Side-chain changes in a minibinder against a YlxR domain-containing protein

The target was a YlxR domain-containing protein from the Terrabacteria group.

Target sequence: MGIRTCVACRQEAGKGTLVRVVRDPSGRAAIDPGGHARGRGAYLHRDPSCIEIARKKKALERALKAVVSPEVWVQLGV

Starting binder sequence: GMSAAERMAEIIIDAMIDEALEKRGLPPDEALKRRLRRYAASIRAFFRRVGLAELRRNPEEFRERMEEFARAVDRALQ

The predicted pose of the binder on its target:
């Protein structure tokens, strides 16, 4: 397991404390709970501060070059 | 101030409103969004009653509250 940087707060954390999001084959963002999906991932704390920053600044869209549907934000919030 | 659960509720409410407007081709009108947020009283009350940990253990009641909000927004936009 390694160290990753949260796309919102830009702080390093162990991978287990962050949620991994990937670009799926259709070009959409999808949560990768097992960490096994191939390709580049973006990592994010599941706390309101980081989720709010990521949504407002479109951090996942830029990091993944993917469409991020509102369902992703609901899934990250629960 | 707001609890973490309450902050998360606001993020989710805004994301659902944004989706509803986008699906209908409506512009992001801030006055309209403020009016639509008023239908989220049930979601807000639920989040104030429970914390994020309880939501994550029992997501089905949360889903029901979200569906109620989605239906209210649909009615308001007709």
């Amino acid at each position: 397991m390694g160290i990753r940087t949260c796309v919102a707060c830009r702080q390093e954390a162990g991978k287990g404390t962050l949620v991994r999001v990937v670009r799926d084959p259709s070009g959409r963002a999808a949560i990768d709970p097992g960490g096994h999906a191939r390709g580049r991932g973006a990592y994010l704390h599941r706390d309101p501060s980081c989720i709010e920053i990521a949504r407002k600044k479109k951090a996942l869209e830029r990091a993944l070059k993917a469409v991020v549907s509102p369902e992703v934000w609901v899934q990250l919030g629960v | 101030g707001m609890s973490a659960a309450e902050r998360m509720a606001e993020i989710i409410i805004d994301a659902m409103i944004d989706e509803a407007l986008e699906k209908r081709g409506l512009p992001p009108d801030e006055a309209l969004k403020r009016r639509l947020r008023r239908y989220a009283a049930s979601i807000r009350a639920f989040f104030r009653r429970v914390g994020l940990a309880e939501l994550r253990r029992n997501p089905e009641e949360f889903r029901e509250r979200m569906e109620e909000f989605a239906r209210a927004v649909d009615r308001a936009l007709q």

All structures and outcomes described here were computed with a structural model, and remain plausible predictions that no measurement has confirmed.

The first variant changed the binder's Ile12 to Tyr and Phe62 to His. Both original residues lay against the target's Val74, and Phe62 also reached Val78. Predicted affinity was far lower, and the model could no longer place the binder reliably. Either mutation may have been responsible, since both brought polar groups to a nonpolar patch and tyrosine added bulk. The starting design remained the current lead.

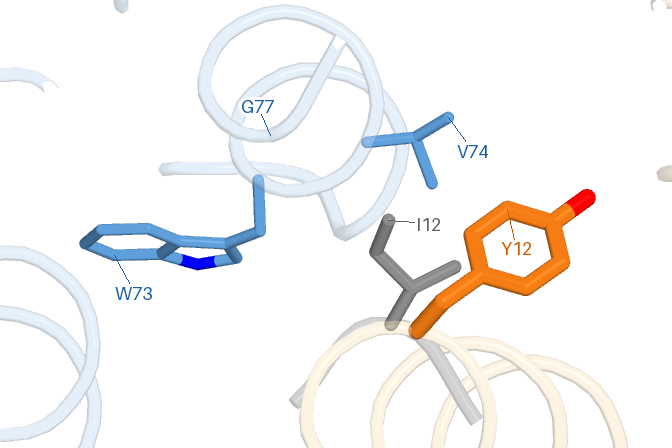
Ile12 to Tyr, overlaid on the earlier pose near target Trp73, Val74 and Gly77, with the old side chain gray, the new one orange and target residues blue. The close-ups each come from a single predicted structure, whose polar contacts are dashed; the text counts only contacts that most of the models share.

Next, binder Arg7, which rested on the target's Pro48 and hydrogen-bonded to Ser49, was changed to Phe. Predicted affinity fell sharply, and no dependable binding geometry emerged. Phenylalanine cannot supply that hydrogen bond, and a rigid ring probably suited this partly polar edge less well than a flexible, charged chain.

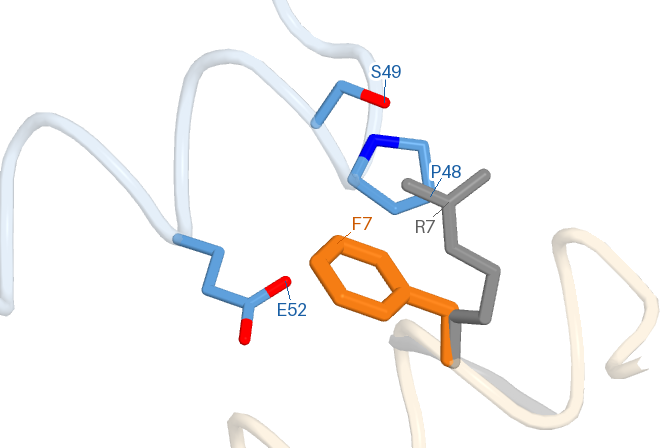
Arg7 to Phe, overlaid on the earlier pose beside target Pro48, Ser49 and Glu52.

Asp14 to Gln was then combined with Phe62 to Tyr. In the binder, Asp14 only grazed the target's Arg55, while Phe62 covered Val74 and Val78. The pair gave much lower predicted affinity and an uncertain pose. Removing a negative charge near the arginine could have mattered, as could adding a hydroxyl beside the valines.

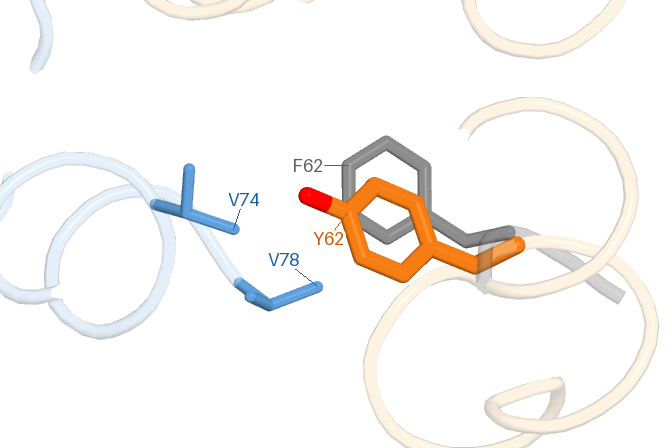
Phe62 to Tyr, overlaid on the earlier pose next to target Val74 and Val78.

Another variant carried Arg49 to Lys in the binder's second helix and Glu64 to Arg in its fourth. Neither original residue touched the target consistently. Predicted affinity was higher, and this became the current lead. The new side chains also stayed clear of the target, although binder Arg56 gained a hydrogen bond to the backbone of target Gly77. The contacts did not reveal how this arose or which mutation mattered.

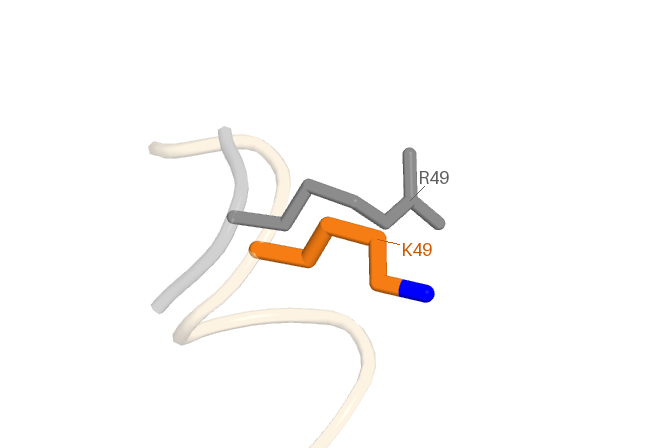
Arg49 to Lys in the binder, with no target residue near enough to be drawn.

On that background, binder Ile12, which leaned on the target's Val74, was changed to Leu. Predicted affinity rose, and the mutation was kept. The binder shifted so that Leu12 met both Pro70 and Val74. Its neighbors in the first helix gained contacts too, Met8 with Val74, and Ala15 and Met16 with Pro70. Meanwhile binder Arg56 lost its hydrogen bonds to the backbone of target Arg46 and Gly77, and Phe62 left Val78. Leucine has the same volume as isoleucine but branches farther from the backbone, which probably let the helix settle more closely on this nonpolar surface.

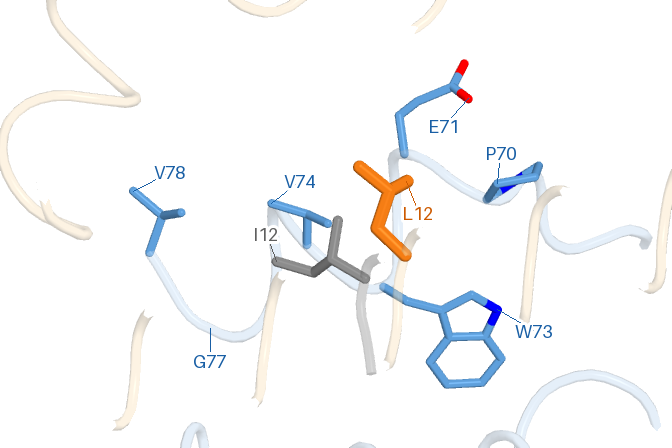
Ile12 to Leu among target Pro70, Glu71, Trp73, Val74, Gly77 and Val78.

The following variant paired Leu12 to Met with Phe62 to Val. In the current lead, both binder residues touched the target's Val74, and Leu12 also met Pro70. Predicted affinity was far lower, with no trustworthy model of the complex. Both replacements were hydrophobic, which suggested that shape mattered too: methionine lacks leucine's branch, and valine fills much less space than phenylalanine. Their effects could not be separated.

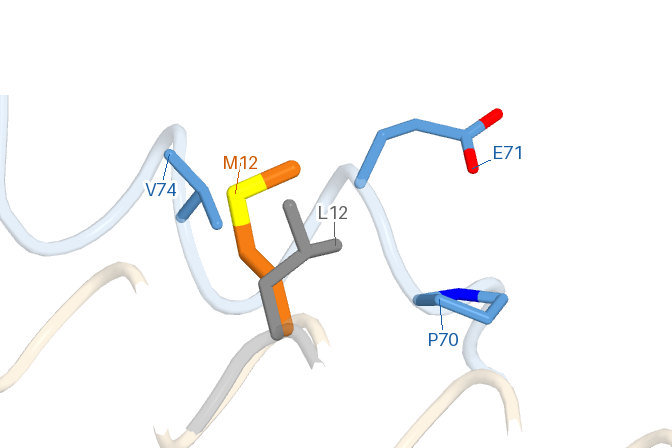
Leu12 to Met, overlaid on the earlier pose near target Pro70, Glu71 and Val74.

Leu12 to Phe was tested alone, at the same contact with the target's Pro70 and Val74. It lowered predicted affinity greatly and left the binder's position unresolved. The space that accepted isoleucine and leucine was probably too tight for an aromatic ring.

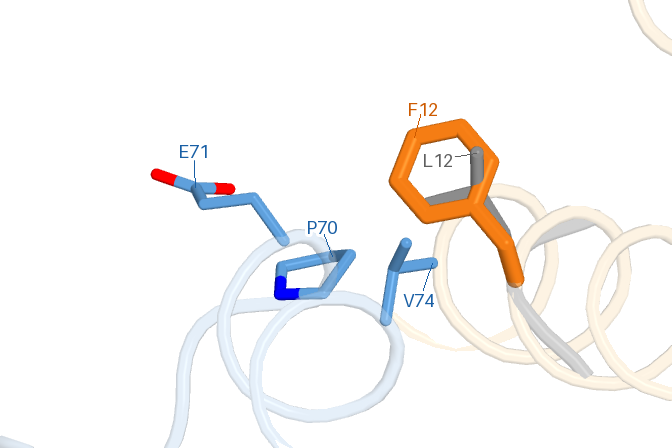
Leu12 to Phe, overlaid on the earlier pose near target Pro70, Glu71 and Val74.

Binder Met66, in the fourth helix, lay against the target's Glu71 and was changed to Phe. A large drop in predicted affinity followed, and the model found no convincing pose. Methionine can bend to follow a neighboring side chain, whereas the stiffer ring may have crowded the target or the binder's own core.

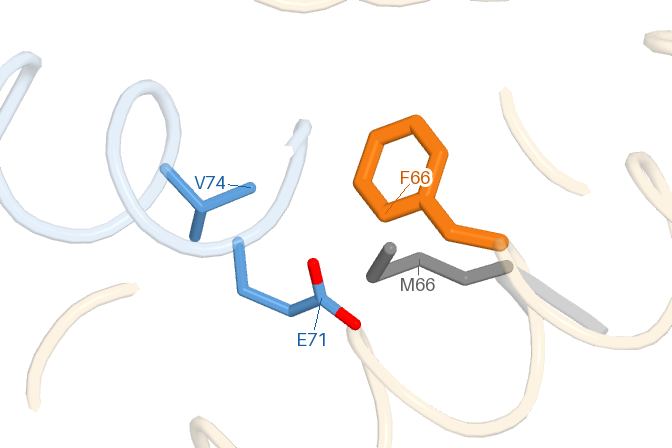
Met66 to Phe beside target Glu71 and Val74.

Leu12 to Trp was then tried with Leu52 to Trp. Binder Leu12 sat on the target's Pro70 and Val74, while Leu52, in the third helix, just brushed Gly77 and Val78. Predicted affinity was much lower, and the placement became unreliable. Crowding at position 12 would agree with the phenylalanine result, though the other tryptophan may have contributed.

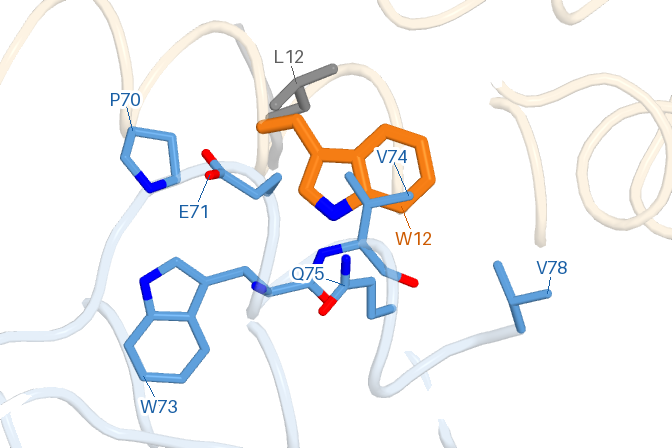
Leu12 to Trp, overlaid on the earlier pose among target Pro70, Glu71, Trp73, Val74, Gln75 and Val78.

The next mutation was Glu61 to Gly in the binder's fourth helix, at a residue with no lasting target contact. Predicted affinity dropped steeply. The glycine also stayed away from the target, but binder Leu12 lost its contact with target Val74. Glycine tends to destabilize helices, so it may have loosened the scaffold supporting the binding face.

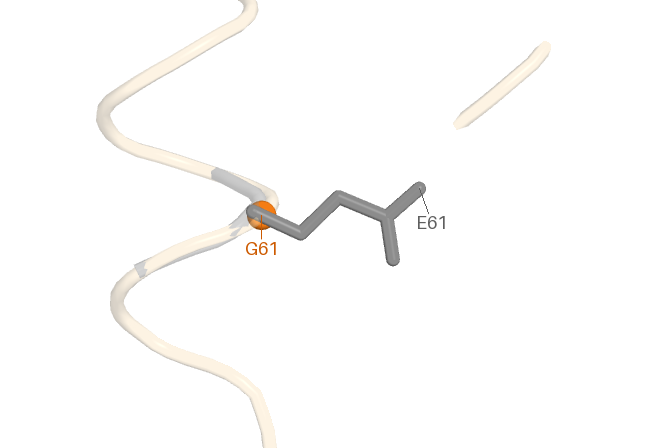
Glu61 to Gly, with the old binder overlaid on the new pose and no target residue close enough to show.

Binder Arg56, which by then rested on the target's terminal Val78, was changed to Ile. The result was far lower predicted affinity and no well-defined complex. Although isoleucine might seem a natural partner for valine, it lacks arginine's reach and its ability to donate hydrogen bonds, both plausibly useful near the exposed end of a chain.

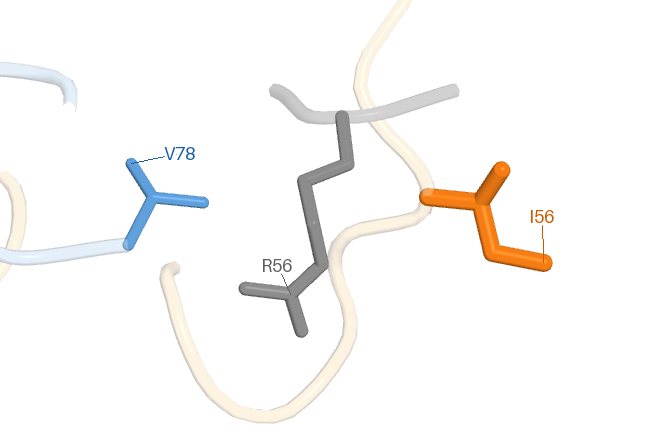
Arg56 to Ile, overlaid on the earlier pose next to target Val78.

Ile11 to Asp was combined with Arg56 to His. Binder Ile11 nestled against the target's Pro48, Ile51 and Glu52, and Arg56 against Val78. Predicted affinity fell a long way, and the pose was again uncertain. Aspartate would put a negative charge on a largely nonpolar patch beside a glutamate, while histidine, like isoleucine, would shorten the reach of position 56. Either could account for the loss.

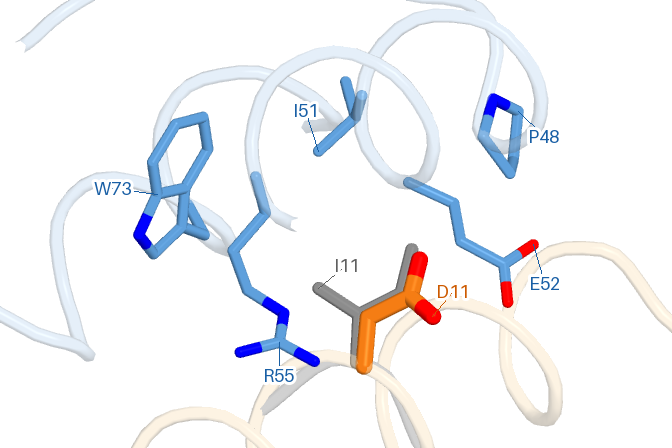
Ile11 to Asp, overlaid on the earlier pose among target Pro48, Ile51, Glu52, Arg55 and Trp73.

A further variant made the changes Leu12 to Tyr and Met66 to Tyr, replacing the binder residues that met the target's Pro70 and Val74 and its Glu71, respectively. Predicted affinity was far lower, without a credible binding arrangement. Phenylalanine alone had been poorly tolerated at each position, so ring bulk was a likely cause here too.

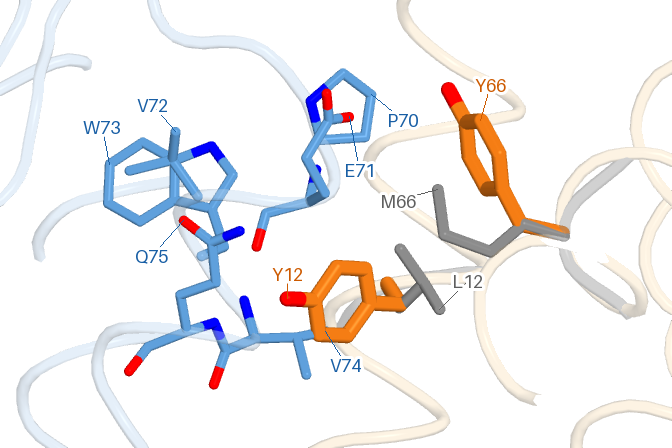
Leu12 to Tyr and Met66 to Tyr, overlaid on the earlier pose along target Pro70 through Gln75.

Ala15 to Tyr was then paired with Leu55 to Ala. The binder's Ala15 fitted against target Arg55 and Pro70, and the binder's Leu55 touched target Val78. This variant had much lower predicted affinity and could not be positioned with confidence. Tyrosine may have wedged the surfaces apart where only a methyl group had been, or alanine may have left a gap beside Val78.

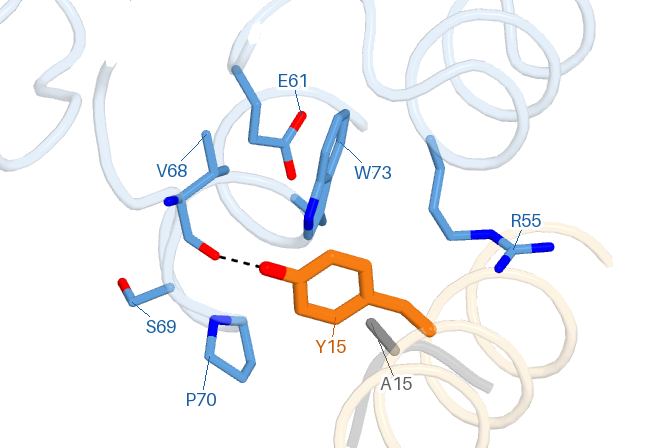
Ala15 to Tyr near target Arg55, Glu61, Val68, Ser69, Pro70 and Trp73.

Binder Glu19, which lay against the target's Pro70, was changed to Ser. Predicted affinity was higher, making this the current lead. Serine kept the proline contact while the rest of the interface adjusted. Binder Leu12 exchanged Pro70 for Trp73, and Arg56 met target Arg46 and regained a hydrogen bond to its backbone, while Met8 lost Val74 and Ile11 lost Ile51. A small, neutral side chain was perhaps easier to accommodate by the proline, and may have eased repulsion from the target's nearby Glu71.

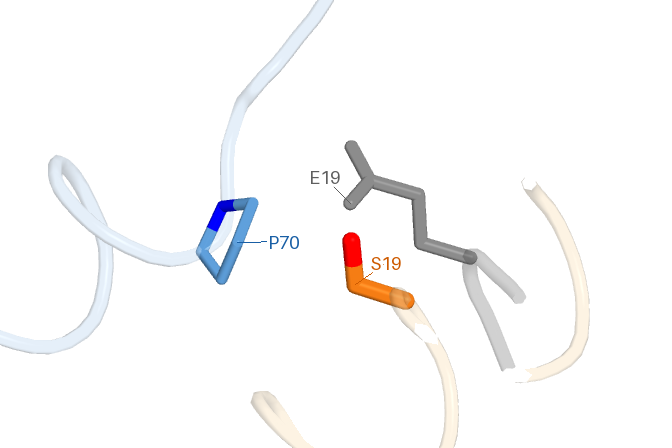
Glu19 to Ser beside target Pro70.

To this design were added Ala4 to Arg and Glu60 to Pro. Binder Ala4 only skimmed the target's Pro48, and Glu60 had no persistent target contact. Predicted affinity rose, and both mutations were carried forward. Arg4 lay along Pro48 and hydrogen-bonded to the backbone of target Arg46 and Gly77, while Pro60 stayed off the interface. As the pose shifted, binder Met8, Ile11 and Leu12 recovered Val74, Ile51 and Pro70, respectively. Leu12 left Trp73, Ala15 left Arg55, and Ser19 left Pro70. Arginine's reach toward backbone carbonyls offered a plausible explanation, but the proline may have helped by stiffening the start of the fourth helix, and neither mutation was tested alone.

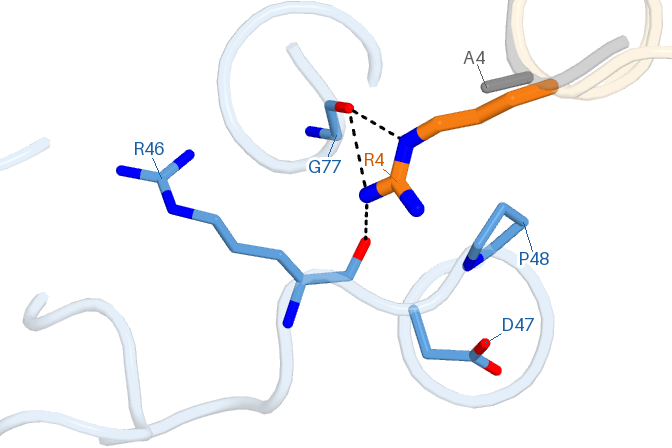
Ala4 to Arg near target Arg46, Asp47, Pro48 and Gly77, with the old binder overlaid on the new pose.

Arg7 to Trp was tried together with Leu55 to Lys. Binder Arg7 rested on the target's Pro48, and binder Leu55 on Val78. Predicted affinity was far lower, and no reliable pose was found. The result echoed that of phenylalanine at position 7, although a charged lysine against the valine could also have been costly.

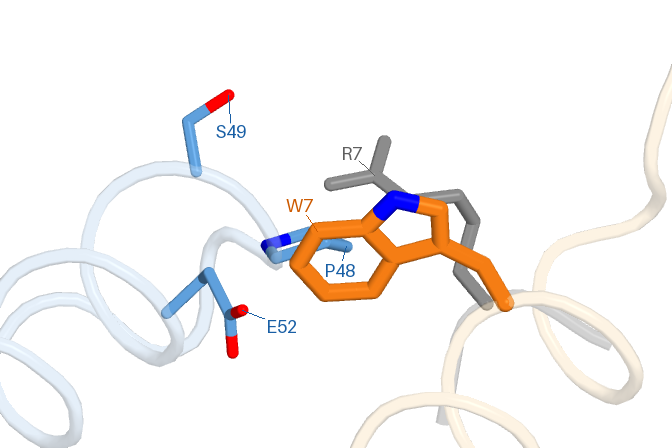
Arg7 to Trp beside target Pro48, Ser49 and Glu52.

The best design overall therefore carried Ala4 to Arg, Ile12 to Leu, Glu19 to Ser, Arg49 to Lys, Glu60 to Pro and Glu64 to Arg. Its predicted affinity was far higher than that of the starting design, and its interface was modelled with confidence.

Final binder sequence: GMSRAERMAEILIDAMIDSALEKRGLPPDEALKRRLRRYAASIRAFFRKVGLAELRRNPPEFRRRMEEFARAVDRALQ

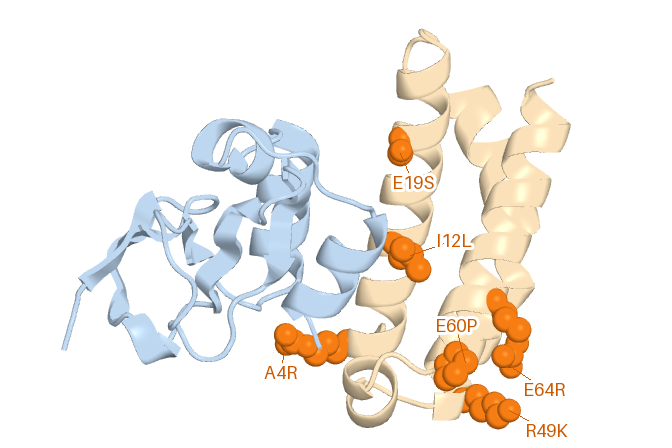
The whole final complex, with the target pale blue, the binder pale orange and side chains that differ from the start shown as orange spheres.

For this target, the predictions favored a closely fitting, nonpolar face on the binder's first helix. Met8 and Ile11 covered the target's Pro48 and Ile51, Met8 and Leu12 met Val74, and Leu12, Ala15 and Met16 gathered around Pro70. Leucine was preferred at position 12, and a small, neutral serine at 19. From the other helices, binder Phe47 and Phe62 added cover on Val74, Leu55 on Val78, and the flexible Met66 on Glu71.

Around that center, the predictions favored long, charged side chains. Binder Arg4 and Arg56 hydrogen-bonded to the target's backbone, Arg7 lay on Pro48, and Asp18 and Glu22 formed salt bridges with target Arg55 and Lys58. The clearest changes to avoid were aromatic rings at binder positions 7, 12 and 66, isoleucine at 56 and glycine at 61. Evidence from paired mutations alone also argued, less firmly, against a charge at 11, bulk at 15 or 52, and replacing Leu55 or Phe62.